The target is a cyclophilin-like domain-containing protein from Bacilli.

Target sequence: MSMKLKIKDNDIPVDWELNQAVYTLNEDAQKSPINVKMEKYGGFEQVGFLGKNYPRSDKHIKTEVGDIVLYNGNNIVIFYGQNSWSYTKLGRIKLSDNQIVDLLSNEELLLTLTS

Starting nanobody, numbered sequentially along its chain: EVQLVESGGGLVQPGGSLRLSCAASGFTLSSYNMHWVRQAPGKGLEWIGRILDDGDIGYAPSLKSLVTISRDNSKNTLYLQMNSLRAEDTATYYCVRDLIAGFDEEHSHWGQGTTVTVSS

All structures and binding outcomes here are predictions, not experimental measurements.

## Mutant 1

Problem: The starting nanobody, our working design, has no reliable pose, so its contacts are unknown. What comes of changing two of its aspartates with D56K/D104E, in CDR2 and CDR3?

Solution: The mutant ranks worse. It also lacks a reliable pose, so contacts cannot explain the loss.

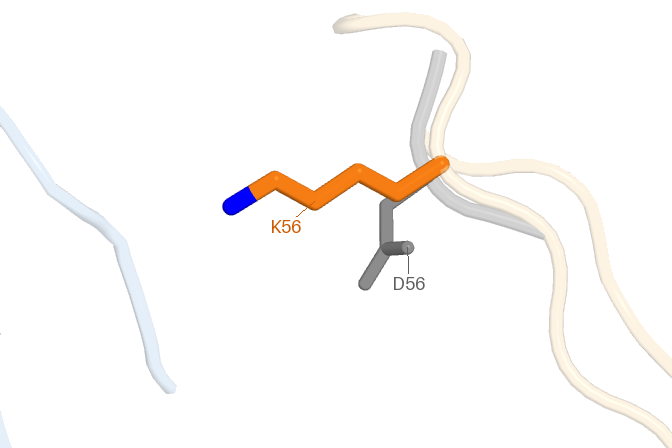
D56K, with the old binder laid onto the new pose, the old side chain gray, the new one orange, and no target residue (blue in other close-ups) near enough to draw. Only one of the repeated predictions is pictured each time, with dashes for its possible hydrogen bonds; the text follows the consensus of the predictions, so the two can differ.

## Mutant 2

Problem: L99Y/A101P puts an aromatic ring and a rigid proline into CDR3. How does the pair fare?

Solution: It is predicted to weaken binding. Placement stays uncertain, and neither replacement can be blamed alone.

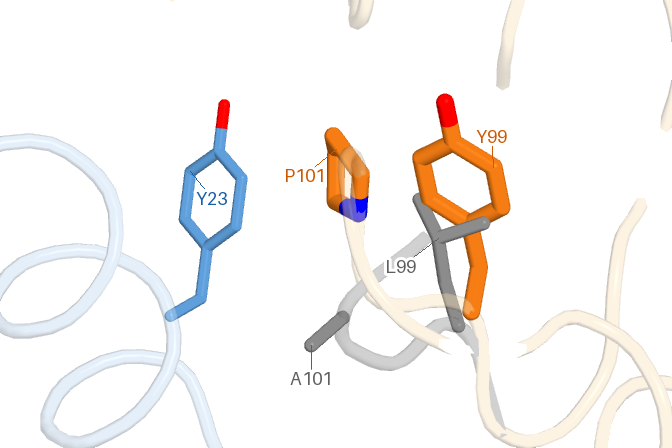
L99Y/A101P near target Tyr23, with the old binder overlaid on the new pose.

## Mutant 3

Problem: What if that tyrosine comes with a nonpolar replacement in CDR1, as H35L/L99Y?

Solution: This too ranks worse, with no trustworthy pose. L99Y is common to both losses, but neither isolates it.

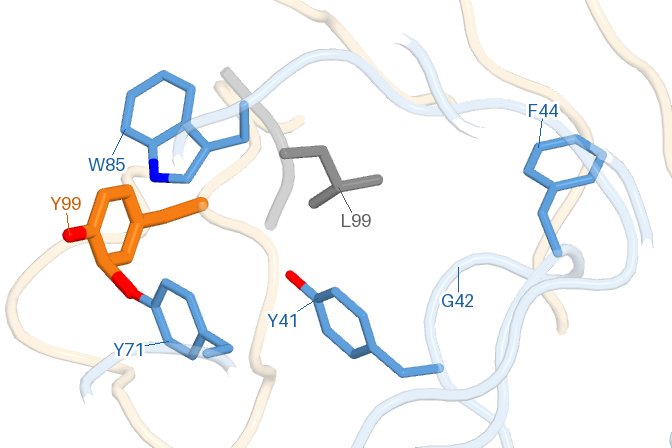
L99Y among target Tyr41, Gly42, Phe44, Tyr71 and Trp85.

## Mutant 4

Problem: S30R/A101G adds positive charge to CDR1 and removes a methyl group from CDR3. Which way does the ranking move?

Solution: It gets worse, and the unsettled pose offers no explanation.

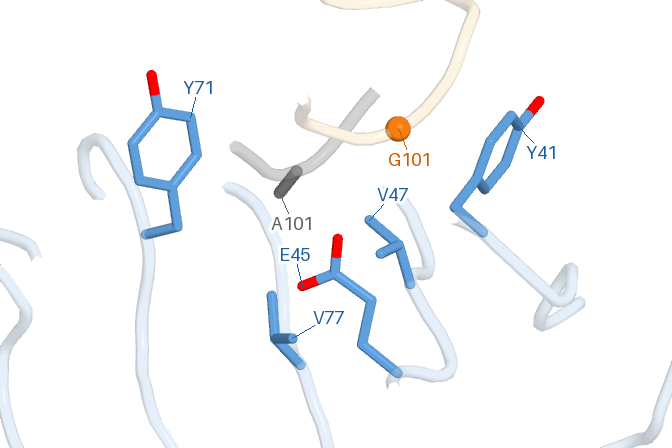
A101G with target Tyr41, Glu45, Val47, Tyr71 and Val77.

## Mutant 5

Problem: D56Q trades the binder's Asp56 for a longer, neutral amide. Does that matter?

Solution: Predicted binding weakens. The charge or shorter reach of aspartate may be useful, though no dependable contacts confirm it.

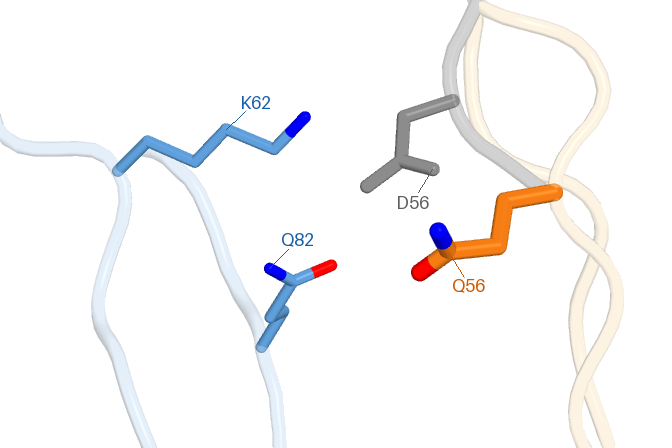
D56Q beside target Lys62 and Gln82.

## Mutant 6

Problem: In CDR3, D98S/F103Y removes a charge and gives an aromatic ring a hydroxyl. What follows?

Solution: The pair ranks worse. The binding geometry remains unresolved, and so does the cause.

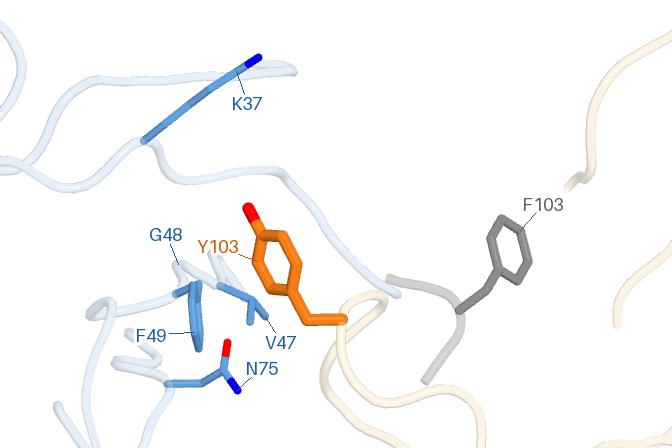
F103Y near target Val47, Phe49 and Asn75, with the old binder overlaid on the new pose.

## Mutant 7

Problem: How does CDR3 respond to a larger, more hydrophobic ring through H107W?

Solution: The replacement is predicted to weaken binding, and the extra aromatic surface brings no definite pose.

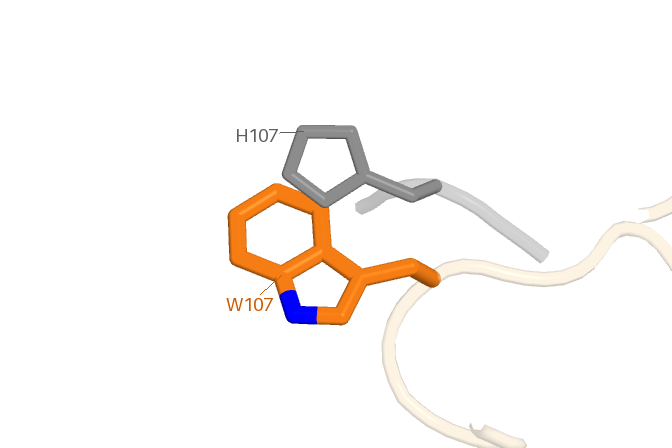
H107W, with the old binder overlaid on the new pose and no target residue close enough to draw.

## Mutant 8

Problem: L52G/D56I strips one hydrophobic side chain from CDR2 and installs another in place of an acid. What does the trade do?

Solution: It ranks worse, again without a credible pose. Losing binder Asp56 may contribute, as D56Q suggests.

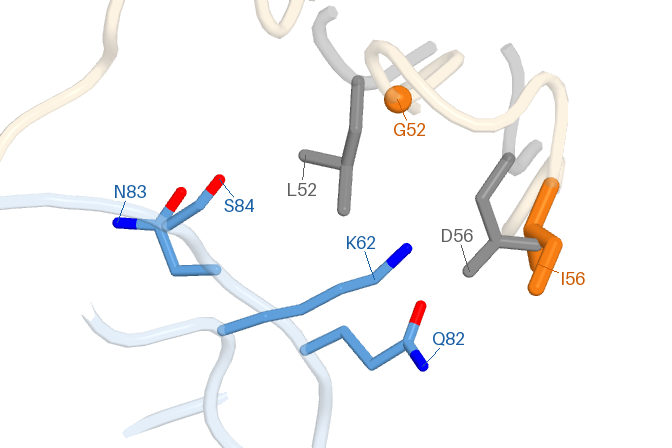
L52G/D56I with target Lys62, Gln82, Asn83 and Ser84.

## Mutant 9

Problem: I100W exchanges a branched aliphatic side chain in CDR3 for a bulky indole. What would you expect?

Solution: Weaker binding is predicted. Size could be the difficulty, but the placement is too uncertain to tell.

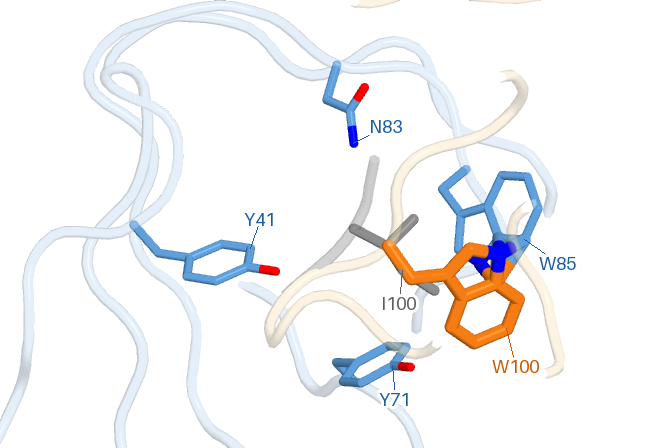
I100W among target Tyr41, Tyr71, Asn83 and Trp85.

## Mutant 10

Problem: D56I/A101R removes an acid from CDR2 and adds a base to CDR3. How does this more positive binder compare?

Solution: It ranks worse than the working design, with no reliable contacts to interpret.

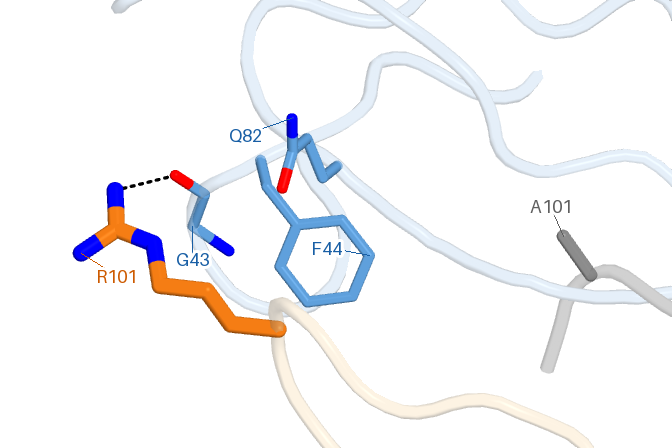
A101R near target Gly43, Phe44 and Gln82, with the old binder overlaid on the new pose.

## Mutant 11

Problem: What about a single aromatic ring in place of binder Ile100, through I100Y?

Solution: The ranking is essentially unchanged and the pose still doubtful, so isoleucine stays. This position may have room for tyrosine but not for the larger tryptophan.

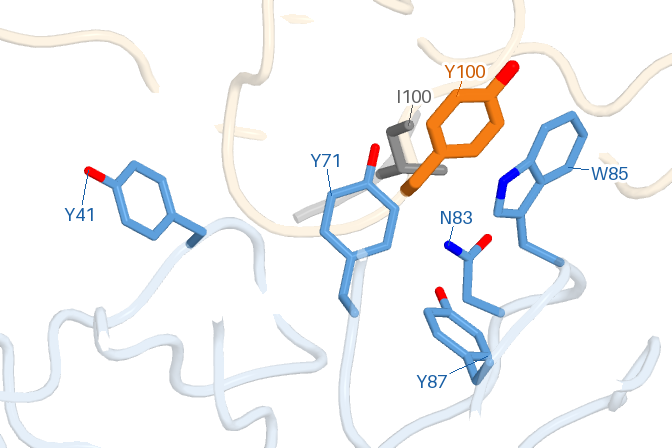
I100Y among target Tyr41, Tyr71, Asn83, Trp85 and Tyr87.

## Mutant 12

Problem: What does the CDR3 replacement A101G do by itself?

Solution: It ranks worse, leaving the starting sequence as the working design. Glycine may loosen the loop or give up useful nonpolar surface, although no firm pose supports either idea.

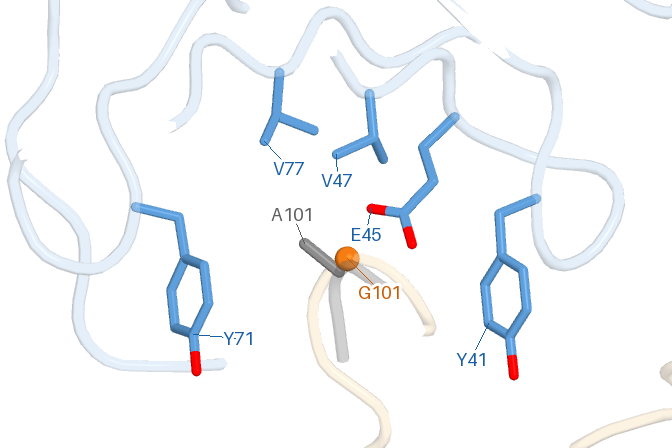
A101G beside target Tyr41, Glu45, Val47, Tyr71 and Val77.

## Mutant 13

Problem: The neighbouring CDR3 residue, Gly102, likewise has no assignable contacts. What happens with G102P?

Solution: The mutant ranks far better and becomes the working design. A credible pose appears, with binder Pro102 resting against target Glu39, Tyr41 and Val47. Proline restricts the backbone where glycine leaves it free, so it probably holds CDR3 in a suitable shape while supplying a compact nonpolar surface.

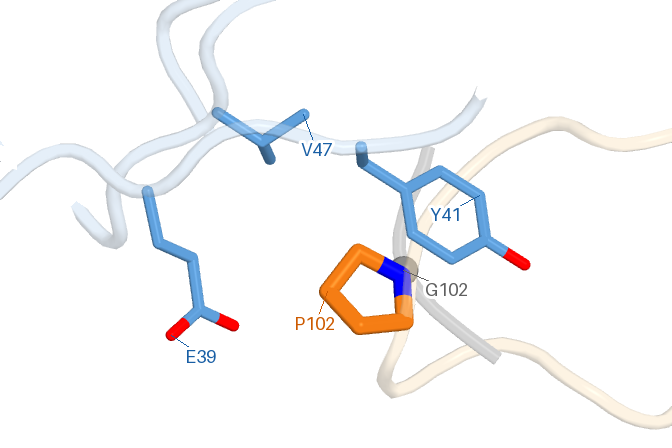
G102P with target Glu39, Tyr41 and Val47.

## Mutant 14

Problem: Binder Ala101 now lies against target Tyr71. What does enlarging it with A101L do?

Solution: Predicted binding stays about level, and alanine is retained. Leucine touches target Val47 and Tyr71, and its backbone hydrogen-bonds to Tyr41. However, binder Pro102 loses target Val47, and framework contacts shift around target Gly42. The gains and losses may cancel.

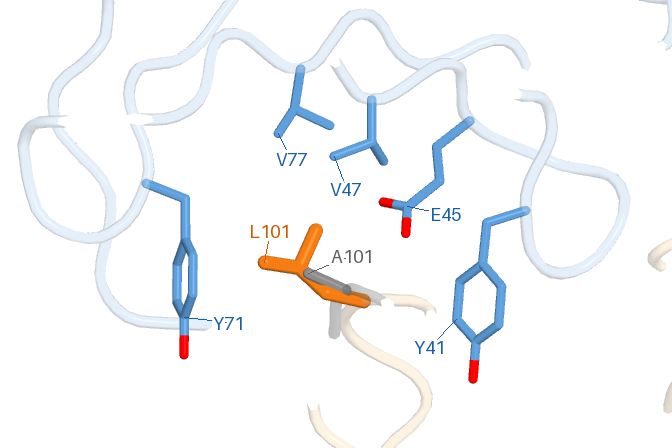
A101L among target Tyr41, Glu45, Val47, Tyr71 and Val77.

## Mutant 15

Problem: Neither Ser30 in CDR1 nor Ser108 in CDR3 touches the target consistently. What if both become charged, through S30R/S108D?

Solution: The pair is predicted to strengthen binding and is carried forward. Binder Asp108 hydrogen-bonds to target Tyr41, while Arg30 finds no lasting partner. Binder His35 gains a hydrogen bond to target Asn83, and the backbone of binder Leu45 gains one to target Lys40. Leu45 also takes over contact with target Gly42 from binder Trp47, and binder Asp104 stops resting on target Tyr71. A carboxylate is a good acceptor for a tyrosine hydroxyl, which may help, but the two replacements are not tested separately.

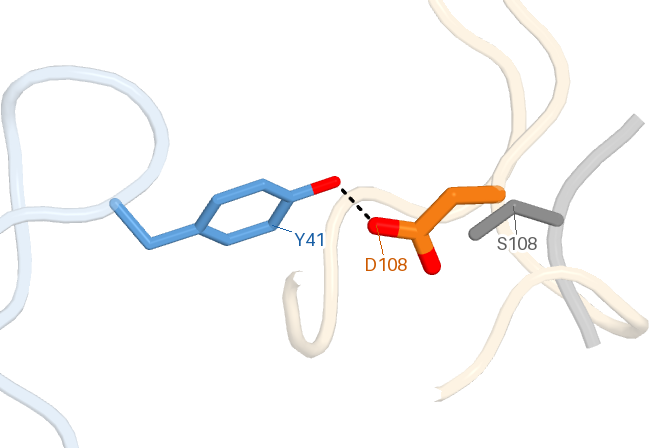
S108D beside target Tyr41.

## Mutant 16

Problem: In the working design, binder Pro102 sits against target Tyr41 and Val47. How does the longer, flexible side chain of P102M compare?

Solution: It ranks far worse, so proline stays. Methionine keeps target Tyr41 but loses Val47, while binder Asp104 regains target Tyr71. Such a large drop suggests that proline's backbone restraint matters beyond its contacts.

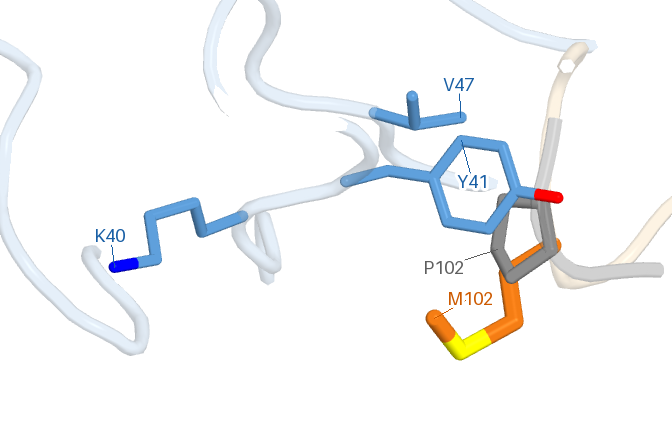
P102M with target Lys40, Tyr41 and Val47.

## Mutant 17

Problem: In CDR2, Arg50 lies against target Gln82 and hydrogen-bonds to it, while Tyr59 only grazes that residue. What is the effect of R50F/Y59A?

Solution: This mutant ranks better and takes over as the working design. Binder Phe50 contacts target Gln82 and Asn83, and Ala59 remains marginal. The arginine's hydrogen bond is gone, as is the one between binder Leu45 and target Lys40. A flat ring may fit these amide-bearing residues better, though removing the tyrosine's bulk could also contribute.

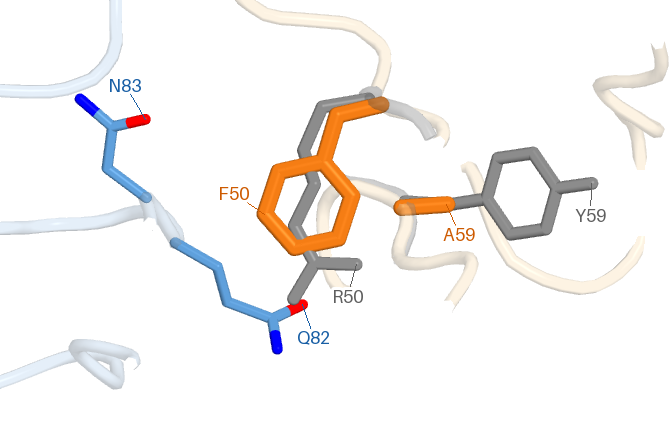
R50F/Y59A with target Gln82 and Asn83.

## Mutant 18

Problem: Binder Pro102 now leans on target Tyr41 alone. What does a branched hydrophobic side chain do there, through P102L?

Solution: It is predicted to weaken binding greatly and is discarded. Leucine merely brushes target Tyr41, Val47, Tyr71 and Asn75, and binder Phe103 loses target Tyr71. With glycine, methionine and leucine all far behind proline, loop shape is a likelier explanation than hydrophobicity.

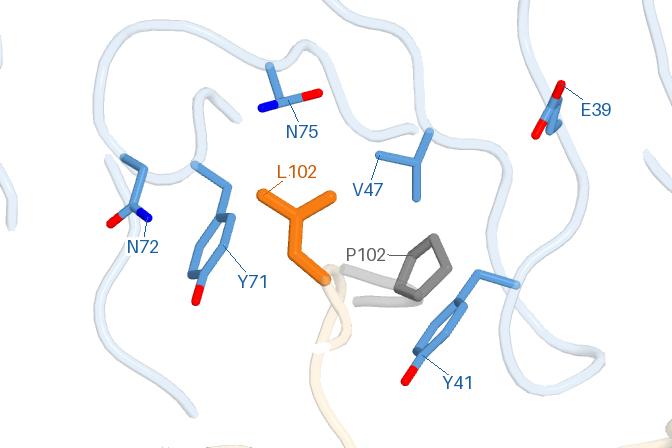
P102L among target Tyr41, Val47, Tyr71 and Asn75.

## What the target wants

The best design overall carries S30R/R50F/Y59A/G102P/S108D, ranks far better than the start and has a confidently predicted interface.

Final sequence: EVQLVESGGGLVQPGGSLRLSCAASGFTLRSYNMHWVRQAPGKGLEWIGFILDDGDIGAAPSLKSLVTISRDNSKNTLYLQMNSLRAEDTATYYCVRDLIAPFDEEHDHWGQGTTVTVSS

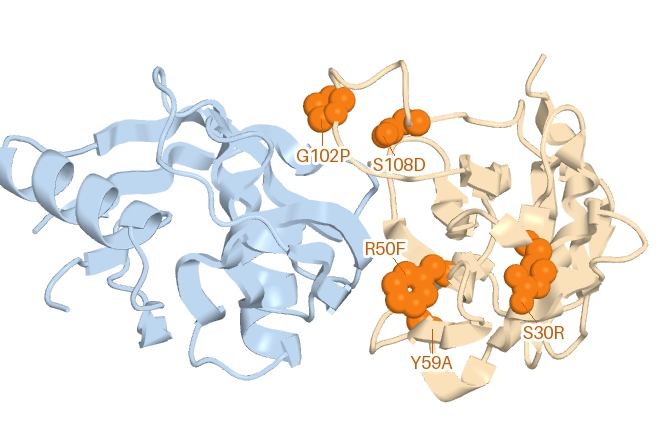
The whole final complex, with the target pale blue, the binder pale orange and side chains that differ from the start as orange spheres.

Above all, the predictions favor proline at binder position 102, against target Tyr41. That tyrosine also contacts binder Leu99 and hydrogen-bonds to Asp108 and Trp110. Nonpolar CDR3 residues cover further aromatic surface: Ile100, Ala101 and Phe103 meet target Tyr71, and Ile100 also meets target Trp85.

Elsewhere, the modelled interface uses aromatic rings, with binder Trp47 against target Gly43, Phe44, Gly81 and Gln82, and binder Phe50 against target Gln82 and Asn83. Binder His35 hydrogen-bonds to that asparagine. Binder Asp54 and Asp56 form salt bridges with target Lys62, which in hindsight may explain why every mutant lacking Asp56 ranks worse. The evidence for Phe50 and Asp108 comes only from paired replacements.

The predictions argue against removing the acid at binder position 56, placing tryptophan at 100 or 107, putting glycine at 101, or giving up proline at 102. They favor a restrained CDR3 with nonpolar side chains on the target's aromatic residues, hydrogen-bond partners for its Tyr41, and acids facing its Lys62.